The starting design is an antibody Fv that sits against a mostly helical face of its target, a YdhG-like domain-containing protein.

Target sequence: MDQQVTEYIARIDDQDHQLIFHDLISWMLTEFPDLTLEYKWNQPMFTHHGTFIIGFSVATKHFTVAPEMRTFAHFLTQIEALKLKHGKKTFQIQFGKDIPYDLLREMINYTFDDKKDVTTFWDKRTIGE

Starting design: VH: QVQLQESGPGLVKPSETLSLTCTVSGFSRSIFALHWVRQAPGKGLEWLGVISLRGSPHYNTPFTSRLTISVDTSKNQFSLKLSSVTAADTAVYYCARFSFLDEDHWGQGTLVTVSS VL: EIVLTQSPDFQSVTPKEKVTITCRASQSVIFSLHWYQQKPDQSPKLLIKHASRLQSGIPSRFSGSGSGTDFTLTINSLEAEDAATYYCQQNWNKQLTFGQGTKLEIK

A model of the two together, with the target as the first chain:
């Protein structure tokens, strides 16, 4: 598991991007001792007691942050205020731009509370419920 | 400008429980995970464990049977209890916050002596 | 558990010398290797984070290098105030570990 994430990071071609993404994962491990780092679907993700919390994937010029739909919807206004490019349930952070650590912290804390009674890996509830 | 301060008895008898408190001041609204580290006289640093504000501790494996780390968020206090102590548990005990994004924060340390 | 082994355990040094301390991890920590300085009766102080990043306020004579399993702390022109014990530490997993320490003394 740790080896798979280690190899994932090693495959990042740009040395500066590799360091940036590594530092994000290291920060996650230090800041959130309750989370478990996993490697699934060819990307790193963090879980809590078997439930998905947040995932990350690397592209050439950015990395993608993947919460679940409920968390994404809750923070959409903040994502837009920060001018972050986004899809339906993911957003992008360009390498070289400041990482919004405060937003990530708030998202993770929200997800812990929102999923406290969820027993499945994915959250099957509808938005707003 | 987080500040950490350890407190507790400096002398504990063998077989009893060592009990320490770390008081946090200047705490921001950021998530906070607090670590405990000890150092026996003349020896190196030994990580004991960590706890988040959510109250789930994670211990260094040799200590899992004797160590309890807890948090009282209403008092901004973290606690450490180590049961069944021996002279080998004599050490300076630190509480610390590691970030590796910004500054580390360490308490000044408190010496606990285990002696009859 | 990831074991960190430092070398040397002890070194007697002369001011203005270049000093090199190594830390070897039993498995890869990528860049999650940090260096601390501890002077007698003081708390440890972070010098280098993530293998090579100098902590704010630390003199530029300190530098770090390496990745994976082999790491080096360098003091390029030793000053008398650098007499201390130095520790490496890793946080790549939840079982944080420290190296056994390297003590530098002034001749």
């Amino acid at each position: 598991m740790d080896q798979q994430v280690t190899e994932y990071i090693a495959r990042i071609d740009d040395q500066d991007h590799q360091l940036i993404f590594h530092d994000l994962i290291s920060w996650m491990l230090t800041e959130f001792p309750d989370l478990t780092l996993e490697y699934k679907w060819n990307q790193p993700m963090f879980t809590h007691h078997g439930t998905f919390i947040i995932g990350f994937s690397v592209a050439t010029k950015h990395f993608t942050v993947a919460p679940e739909m409920r968390t994404f919807a809750h923070f959409l206004t903040q994502i837009e205020a920060l001018k972050l490019k986004h899809g339906k349930k993911t957003f992008q952070i360009q390498f070289g731009k400041d990482i919004p650590y405060d937003l990530l912290r708030e998202m993770i804390n929200y997800t812990f509370d929102d999923k406290k009674d969820v027993t499945t890996f994915w959250d099957k509830r509808t938005i707003g419920e | 400008q987080v500040q950490l301060q350890e407190s507790g008895p400096g002398l504990v008898k063998p077989s009893e429980t060592l009990s320490l408190t770390c008081t946090v001041s200047g705490f921001s609204r950021s998530i906070f995970a607090l670590h405990w580290v000890r150092q026996a006289p003349g020896k190196g640093l030994e990580w004991l464990g960590v706890i988040s504000l959510r109250g789930s501790p994670h211990y260094n494996t040799p200590f899992t049977s004797r160590l309890t780390i807890s948090v009282d968020t209403s008092k901004n206090q973290f606690s450490l209890k180590l049961s069944s102590v021996t002279a080998a548990d004599t050490a300076v005990y630190y509480c610390a916050r590691f970030s590796f994004l910004d500054e580390d924060h360490w308490g000044q340390g408190t010496l606990v002596t285990v002696s009859s | 558990e990831i074991v960190l082994t430092q070398s040397p355990d002890f070194q007697s040094v002369t001011p203005k010398e270049k000093v090199t301390i190594t830390c070897r991890a039993s498995q890869s920590v990528i860049f999650s290797l940090h260096w601390y300085q501890q002077k007698p009766d003081q708390s440890p102080k972070l010098l280098i984070k993530h293998a090579s990043r100098l902590q704010s306020g630390i003199p530029s004579r300190f530098s770090g290098s390496g990745s994976g399993t082999d790491f080096t702390l360098t003091i390029n022109s030793l000053e008398a105030e650098d007499a201390a014990t130095y520790y490496c530490q890793q946080n790549w997993n939840k079982q944080l570990t420290f190296g056994q320490g390297t003590k530098l003394e002034i001749k």

All structures and changes in binding here come from computation, not measurement. Binder residues are marked HC (heavy chain) or LC (light chain), unmarked residues are the target's, and numbering is sequential along each chain.

LC I30, LC F31 and LC W92 gather around H22, while LC R53 pairs with D23. HC A33, HC V50, HC S52 and HC H58 surround P33 in a target loop, and HC I31 lies against E31, F32, R105 and N109. HC L101 rests on W27 and Y101, and salt bridges join HC R54 to D113 and HC R97 to E31. This design is the first running best.

## LC I30S

What does LC I30S do to binding? It is predicted to impair it.

The isoleucine, in CDR-L1, lies against T6, I9 and H22. Serine offers only a hydrogen bond to H22, and nearby LC W92 also loses touch with T6 and I9. A small polar side chain seems a poor substitute for nonpolar bulk here, and the swap is dropped.

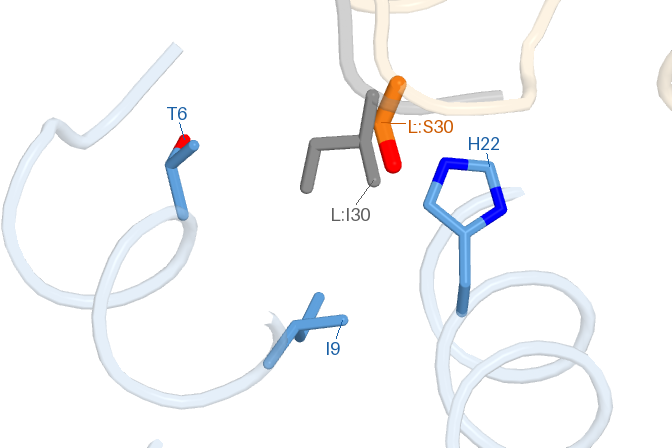
LC I30S beside T6, I9 and H22, with the old side chain gray, the new one orange and target residues blue. In every panel, a dashed line is a polar contact in that particular model; the text goes by what most predictions agree on, which may be fewer bonds.

## HC S56R

Does HC S56R improve or worsen binding? Neither; it looks neutral in the prediction.

The serine in CDR-H2 only grazes D34, whereas the longer arginine reaches H49. An added contact need not bring a net gain, perhaps because holding a flexible side chain still has its own cost. The running best keeps its serine.

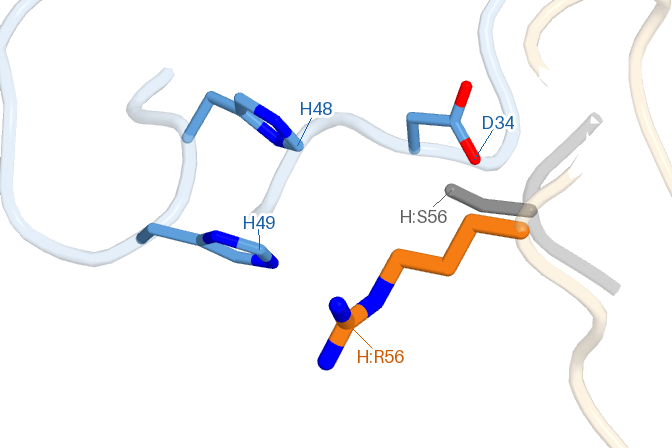
HC S56R with D34, H48 and H49 of the target.

## LC I30S and LC R53A

How do LC I30S and LC R53A together affect the favourability of binding? The computed favourability goes down.

Serine again trades packing against T6, I9 and H22 for a hydrogen bond, while alanine in CDR-L2 gives up the salt bridge to D23. Since LC I30S is harmful alone, this mutant cannot tell us what that bridge is worth. Neither swap is kept.

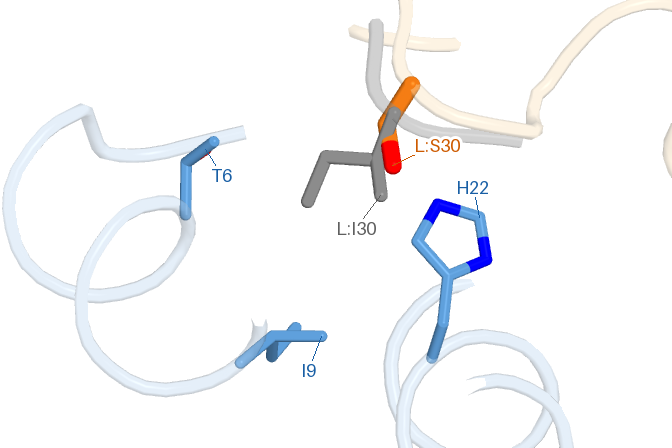
LC I30S, one swap of the pair, with T6, I9 and H22.

## HC R97K

Suppose you need a binder at least as good as the running best: does HC R97K clear that bar? Yes, it is predicted to roughly match it.

Lysine at this CDR-H3 position preserves the positive charge and the salt bridge to E31, which suggests that arginine's particular shape is not essential. With no clear gain, the running best stays as it is.

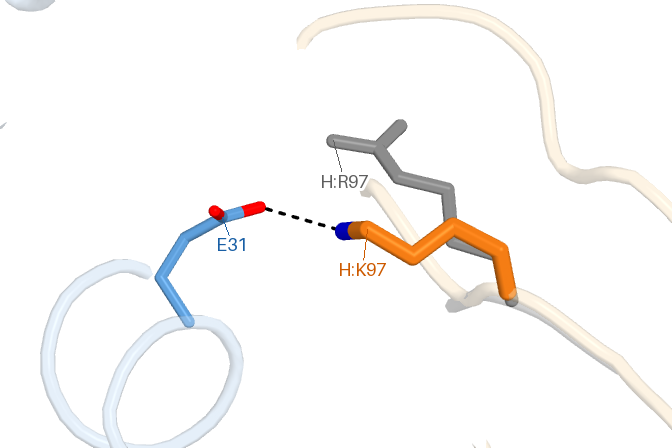
HC R97K next to the target's E31.

## HC R54Y and LC S32Q

How would you characterise the effect of HC R54Y with LC S32Q? Modelled binding is impaired.

In CDR-H2, the arginine pairs with D113, leans on F112 and hydrogen-bonds to the N109 backbone; uncharged tyrosine merely rests against N109. In CDR-L1, glutamine replaces serine's hydrogen bonding to H22 with packing on H22 and S26 and a hydrogen bond to S26. The lost salt bridge is a plausible cause, but the two swaps cannot be separated, and both are discarded.

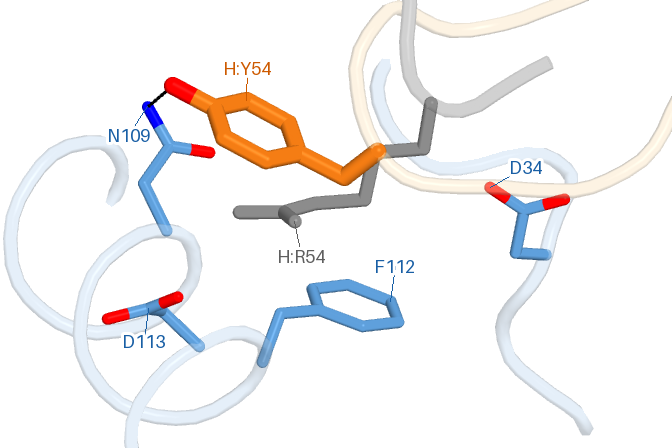
HC R54Y among D34, N109, F112 and D113.

## LC F31T

Can you tell whether LC F31T helps or hurts? It is expected to do neither, leaving binding about the same.

The phenylalanine in CDR-L1 covers Q18, L19 and H22. Threonine gives up that packing but hydrogen-bonds to H22, and LC S32 gains a hydrogen bond to S26. The ring may contribute less than its size suggests, or the polar contacts may compensate. The swap is not carried forward.

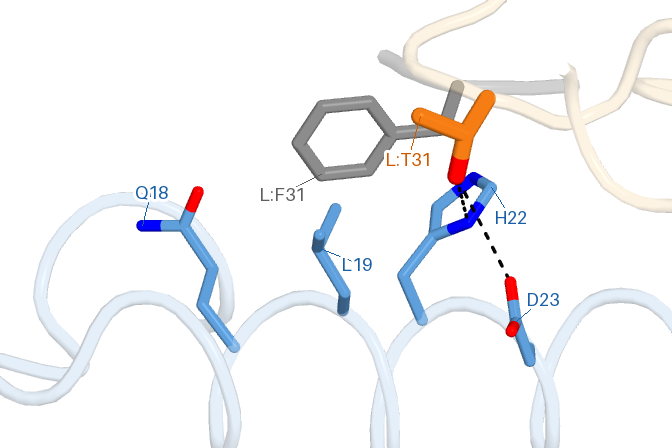
LC F31T alongside Q18, L19, H22 and D23.

## LC F31T and LC S32R

Does binding become more or less favourable when LC F31T is joined by LC S32R? Less, according to the prediction.

Threonine bonds to H22 as before. Arginine abandons serine's hydrogen bonds to H22 and reaches along the helix to S26, L29 and T30, while LC I30 loses its packing against I9 and H22. Because LC F31T alone is neutral, suspicion falls on the arginine, whose bulk may unsettle its neighbours. The pair is set aside.

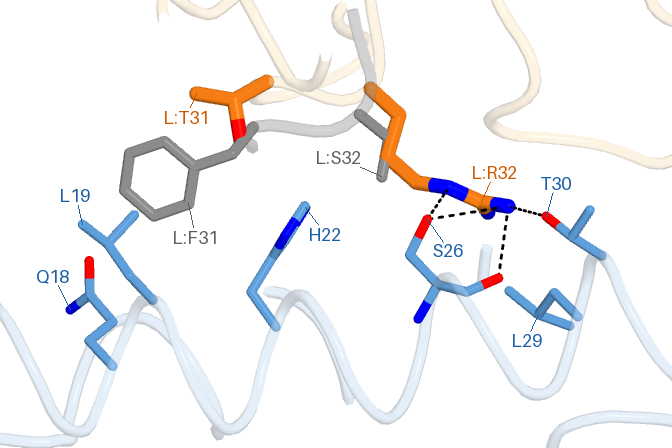
LC S32R and LC F31T with Q18, L19, H22, S26, L29 and T30.

## HC F98L

Is the HC F98L mutant at least as good as the running best? Yes, their computed binding is about level.

Both phenylalanine and leucine at this CDR-H3 position only brush T30, so a smaller hydrophobic side chain apparently costs the interface little. The running best retains phenylalanine.

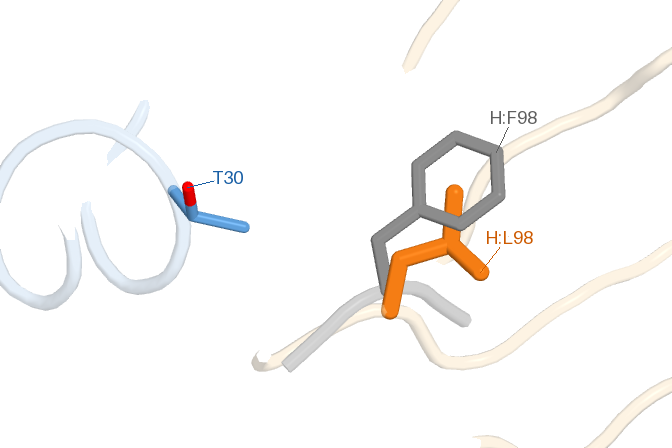
HC F98L near the target's T30.

## HC F98N and LC F31N

What happens to binding with HC F98N and LC F31N? It is predicted to be severely impaired.

Small polar amides replace two aromatic rings, the HC one at the edge of T30 and the LC one over Q18, L19 and H22. The mutant cannot be placed reliably on the target, so there are no new contacts to explain the result. Each position tolerates a different swap alone, leaving open whether one asparagine or the combination is responsible. Neither is retained.

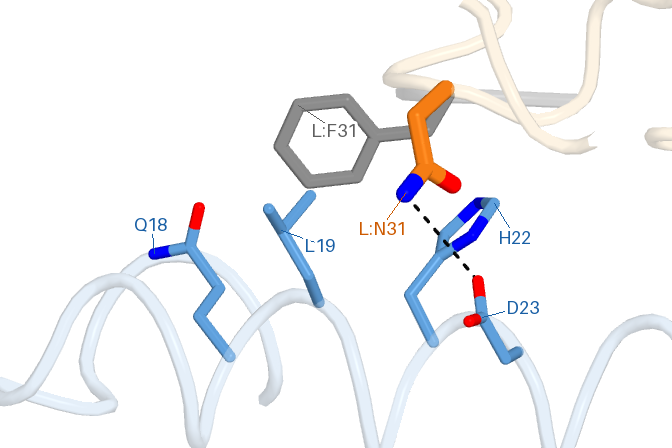
LC F31N shown with Q18, L19, H22 and D23.

## HC S52F and HC R54K

Do HC S52F and HC R54K improve or worsen binding? They worsen predicted binding greatly.

In the running best, the CDR-H2 serine fits against P33 and hydrogen-bonds to D34, while the arginine engages N109, F112 and D113. Phenylalanine lacks the hydroxyl and might crowd the target loop; lysine keeps the charge but has fewer ways to hydrogen-bond. These remain guesses, since no trustworthy bound structure emerges and neither swap is tried alone. Both are dropped.

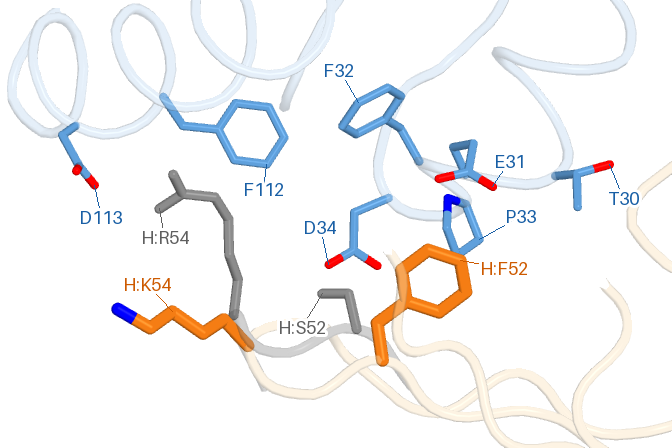
HC S52F and HC R54K with T30, E31, F32, P33, D34, F112 and D113.

## LC I30L

How is the thermodynamic favourability of binding affected by LC I30L? It is computed to go up.

Leucine touches T6, I9 and H22, just as isoleucine does, so its partners alone do not explain the gain. LC H50 picks up a hydrogen bond to D23, but that also happens in poorer mutants. Set beside serine, the result suggests that this patch suits a nonpolar side chain, with leucine's branching perhaps fitting better. This mutant becomes the running best.

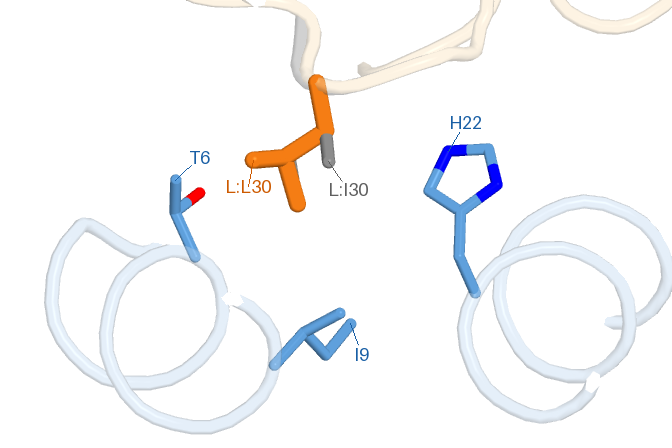
LC I30L against T6, I9 and H22.

## HC I51V

Does adding HC I51V give a binder that measures up to the running best? Yes, it is expected to bind about equally well.

The isoleucine in CDR-H2 hardly reaches P33, and the shorter valine has no lasting contact with the target. There seems to be little to lose or gain, and the swap is left out.

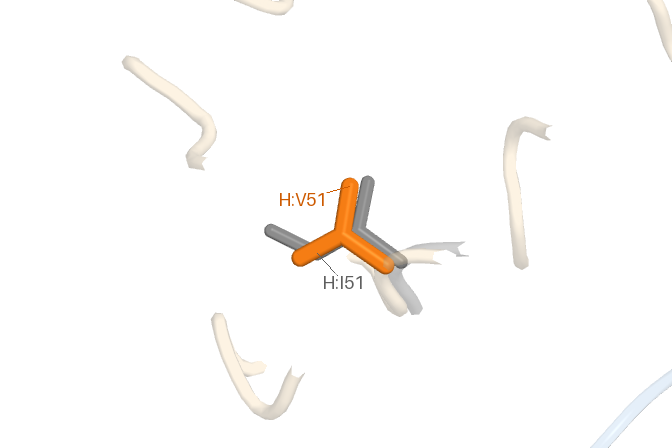
HC I51V, with no target residue close enough to be drawn.

## HC A33N

What is the binding outcome of HC A33N? The prediction is improved binding.

Alanine in CDR-H1 simply rests on P33. Asparagine keeps that contact and adds a hydrogen bond to the T30 backbone, a natural partner for its amide. The surroundings shift too: HC F100 settles against D23 and S26, and HC R54 pairs with D34, while HC H58 lets go of P33 and HC R97 loses its bridge to E31. The gain may reflect both the new bond and this rearrangement. HC A33N joins LC I30L in the running best.

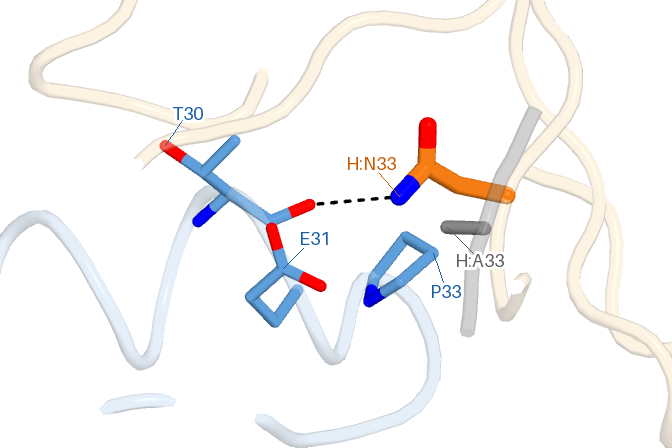
HC A33N beside T30, E31 and P33.

## HC I31N and HC L53R

Is binding better or worse with HC I31N and HC L53R? It is predicted to be better.

In the running best, HC I31 in CDR-H1 no longer holds a steady contact with the target, and asparagine makes none either. HC L53 in CDR-H2 is likewise unengaged, but arginine there forms a salt bridge with E31 and a hydrogen bond to its backbone. HC H58 returns to P33 and bonds to D34, while HC R54 loses its links to D34 and N109, and HC F100 its backbone bond to E31. Giving E31 a positive partner again is the likelier explanation, though neither swap is isolated. Both are carried forward.

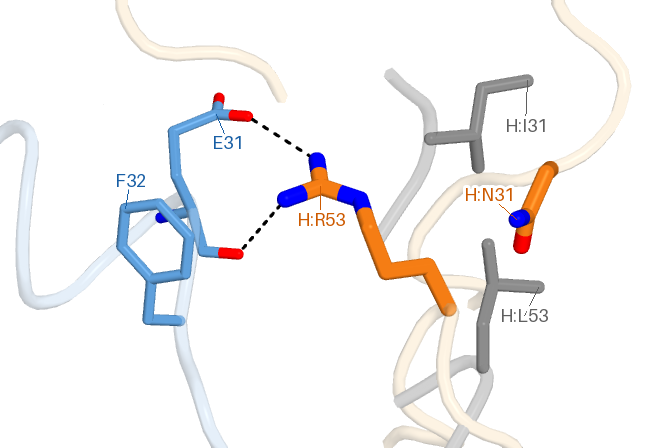
HC L53R and HC I31N with E31 and F32.

## What the target wants

The best design overall carries LC I30L, HC I31N, HC A33N and HC L53R. It is predicted to bind far better than the start, with a confidently modelled interface.

Final design: VH: QVQLQESGPGLVKPSETLSLTCTVSGFSRSNFNLHWVRQAPGKGLEWLGVISRRGSPHYNTPFTSRLTISVDTSKNQFSLKLSSVTAADTAVYYCARFSFLDEDHWGQGTLVTVSS VL: EIVLTQSPDFQSVTPKEKVTITCRASQSVLFSLHWYQQKPDQSPKLLIKHASRLQSGIPSRFSGSGSGTDFTLTINSLEAEDAATYYCQQNWNKQLTFGQGTKLEIK

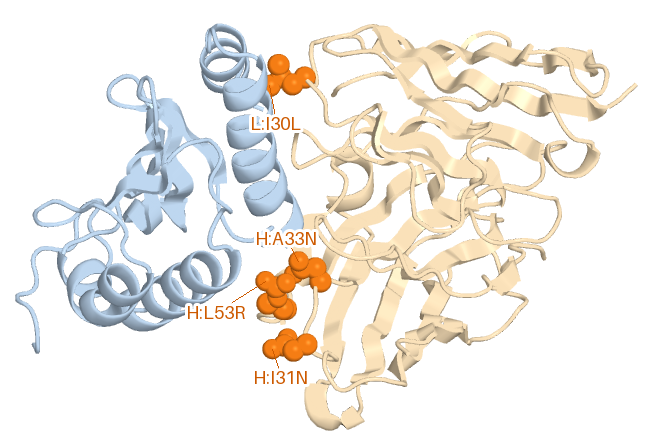
The whole final complex, with the target pale blue, the binder pale orange and the side chains that differ from the start as orange spheres.

On the light chain, the predictions favour a nonpolar side chain at LC 30 against T6, I9 and H22, with leucine the best of those tried. They also lean toward a small hydrogen-bonding residue at LC 32. LC W92, HC F100 and HC L101 supply further packing along the helices, although their worth is untested.

Around the target's T30 to D34, the predictions favour asparagine at HC 33 to bond with the backbone, and arginine at HC 53 facing E31, the latter seen only alongside HC I31N. The best design also keeps a small serine at HC 52 beside P33 and D34, and arginines at HC 54 and LC 53 opposite D113 and D23.

The predictions argue against serine at LC 30. Less certainly, because the evidence comes from paired swaps, they also discourage long side chains at LC 32, a bulky ring at HC 52, replacing HC R54, and putting asparagine at both HC 98 and LC 31.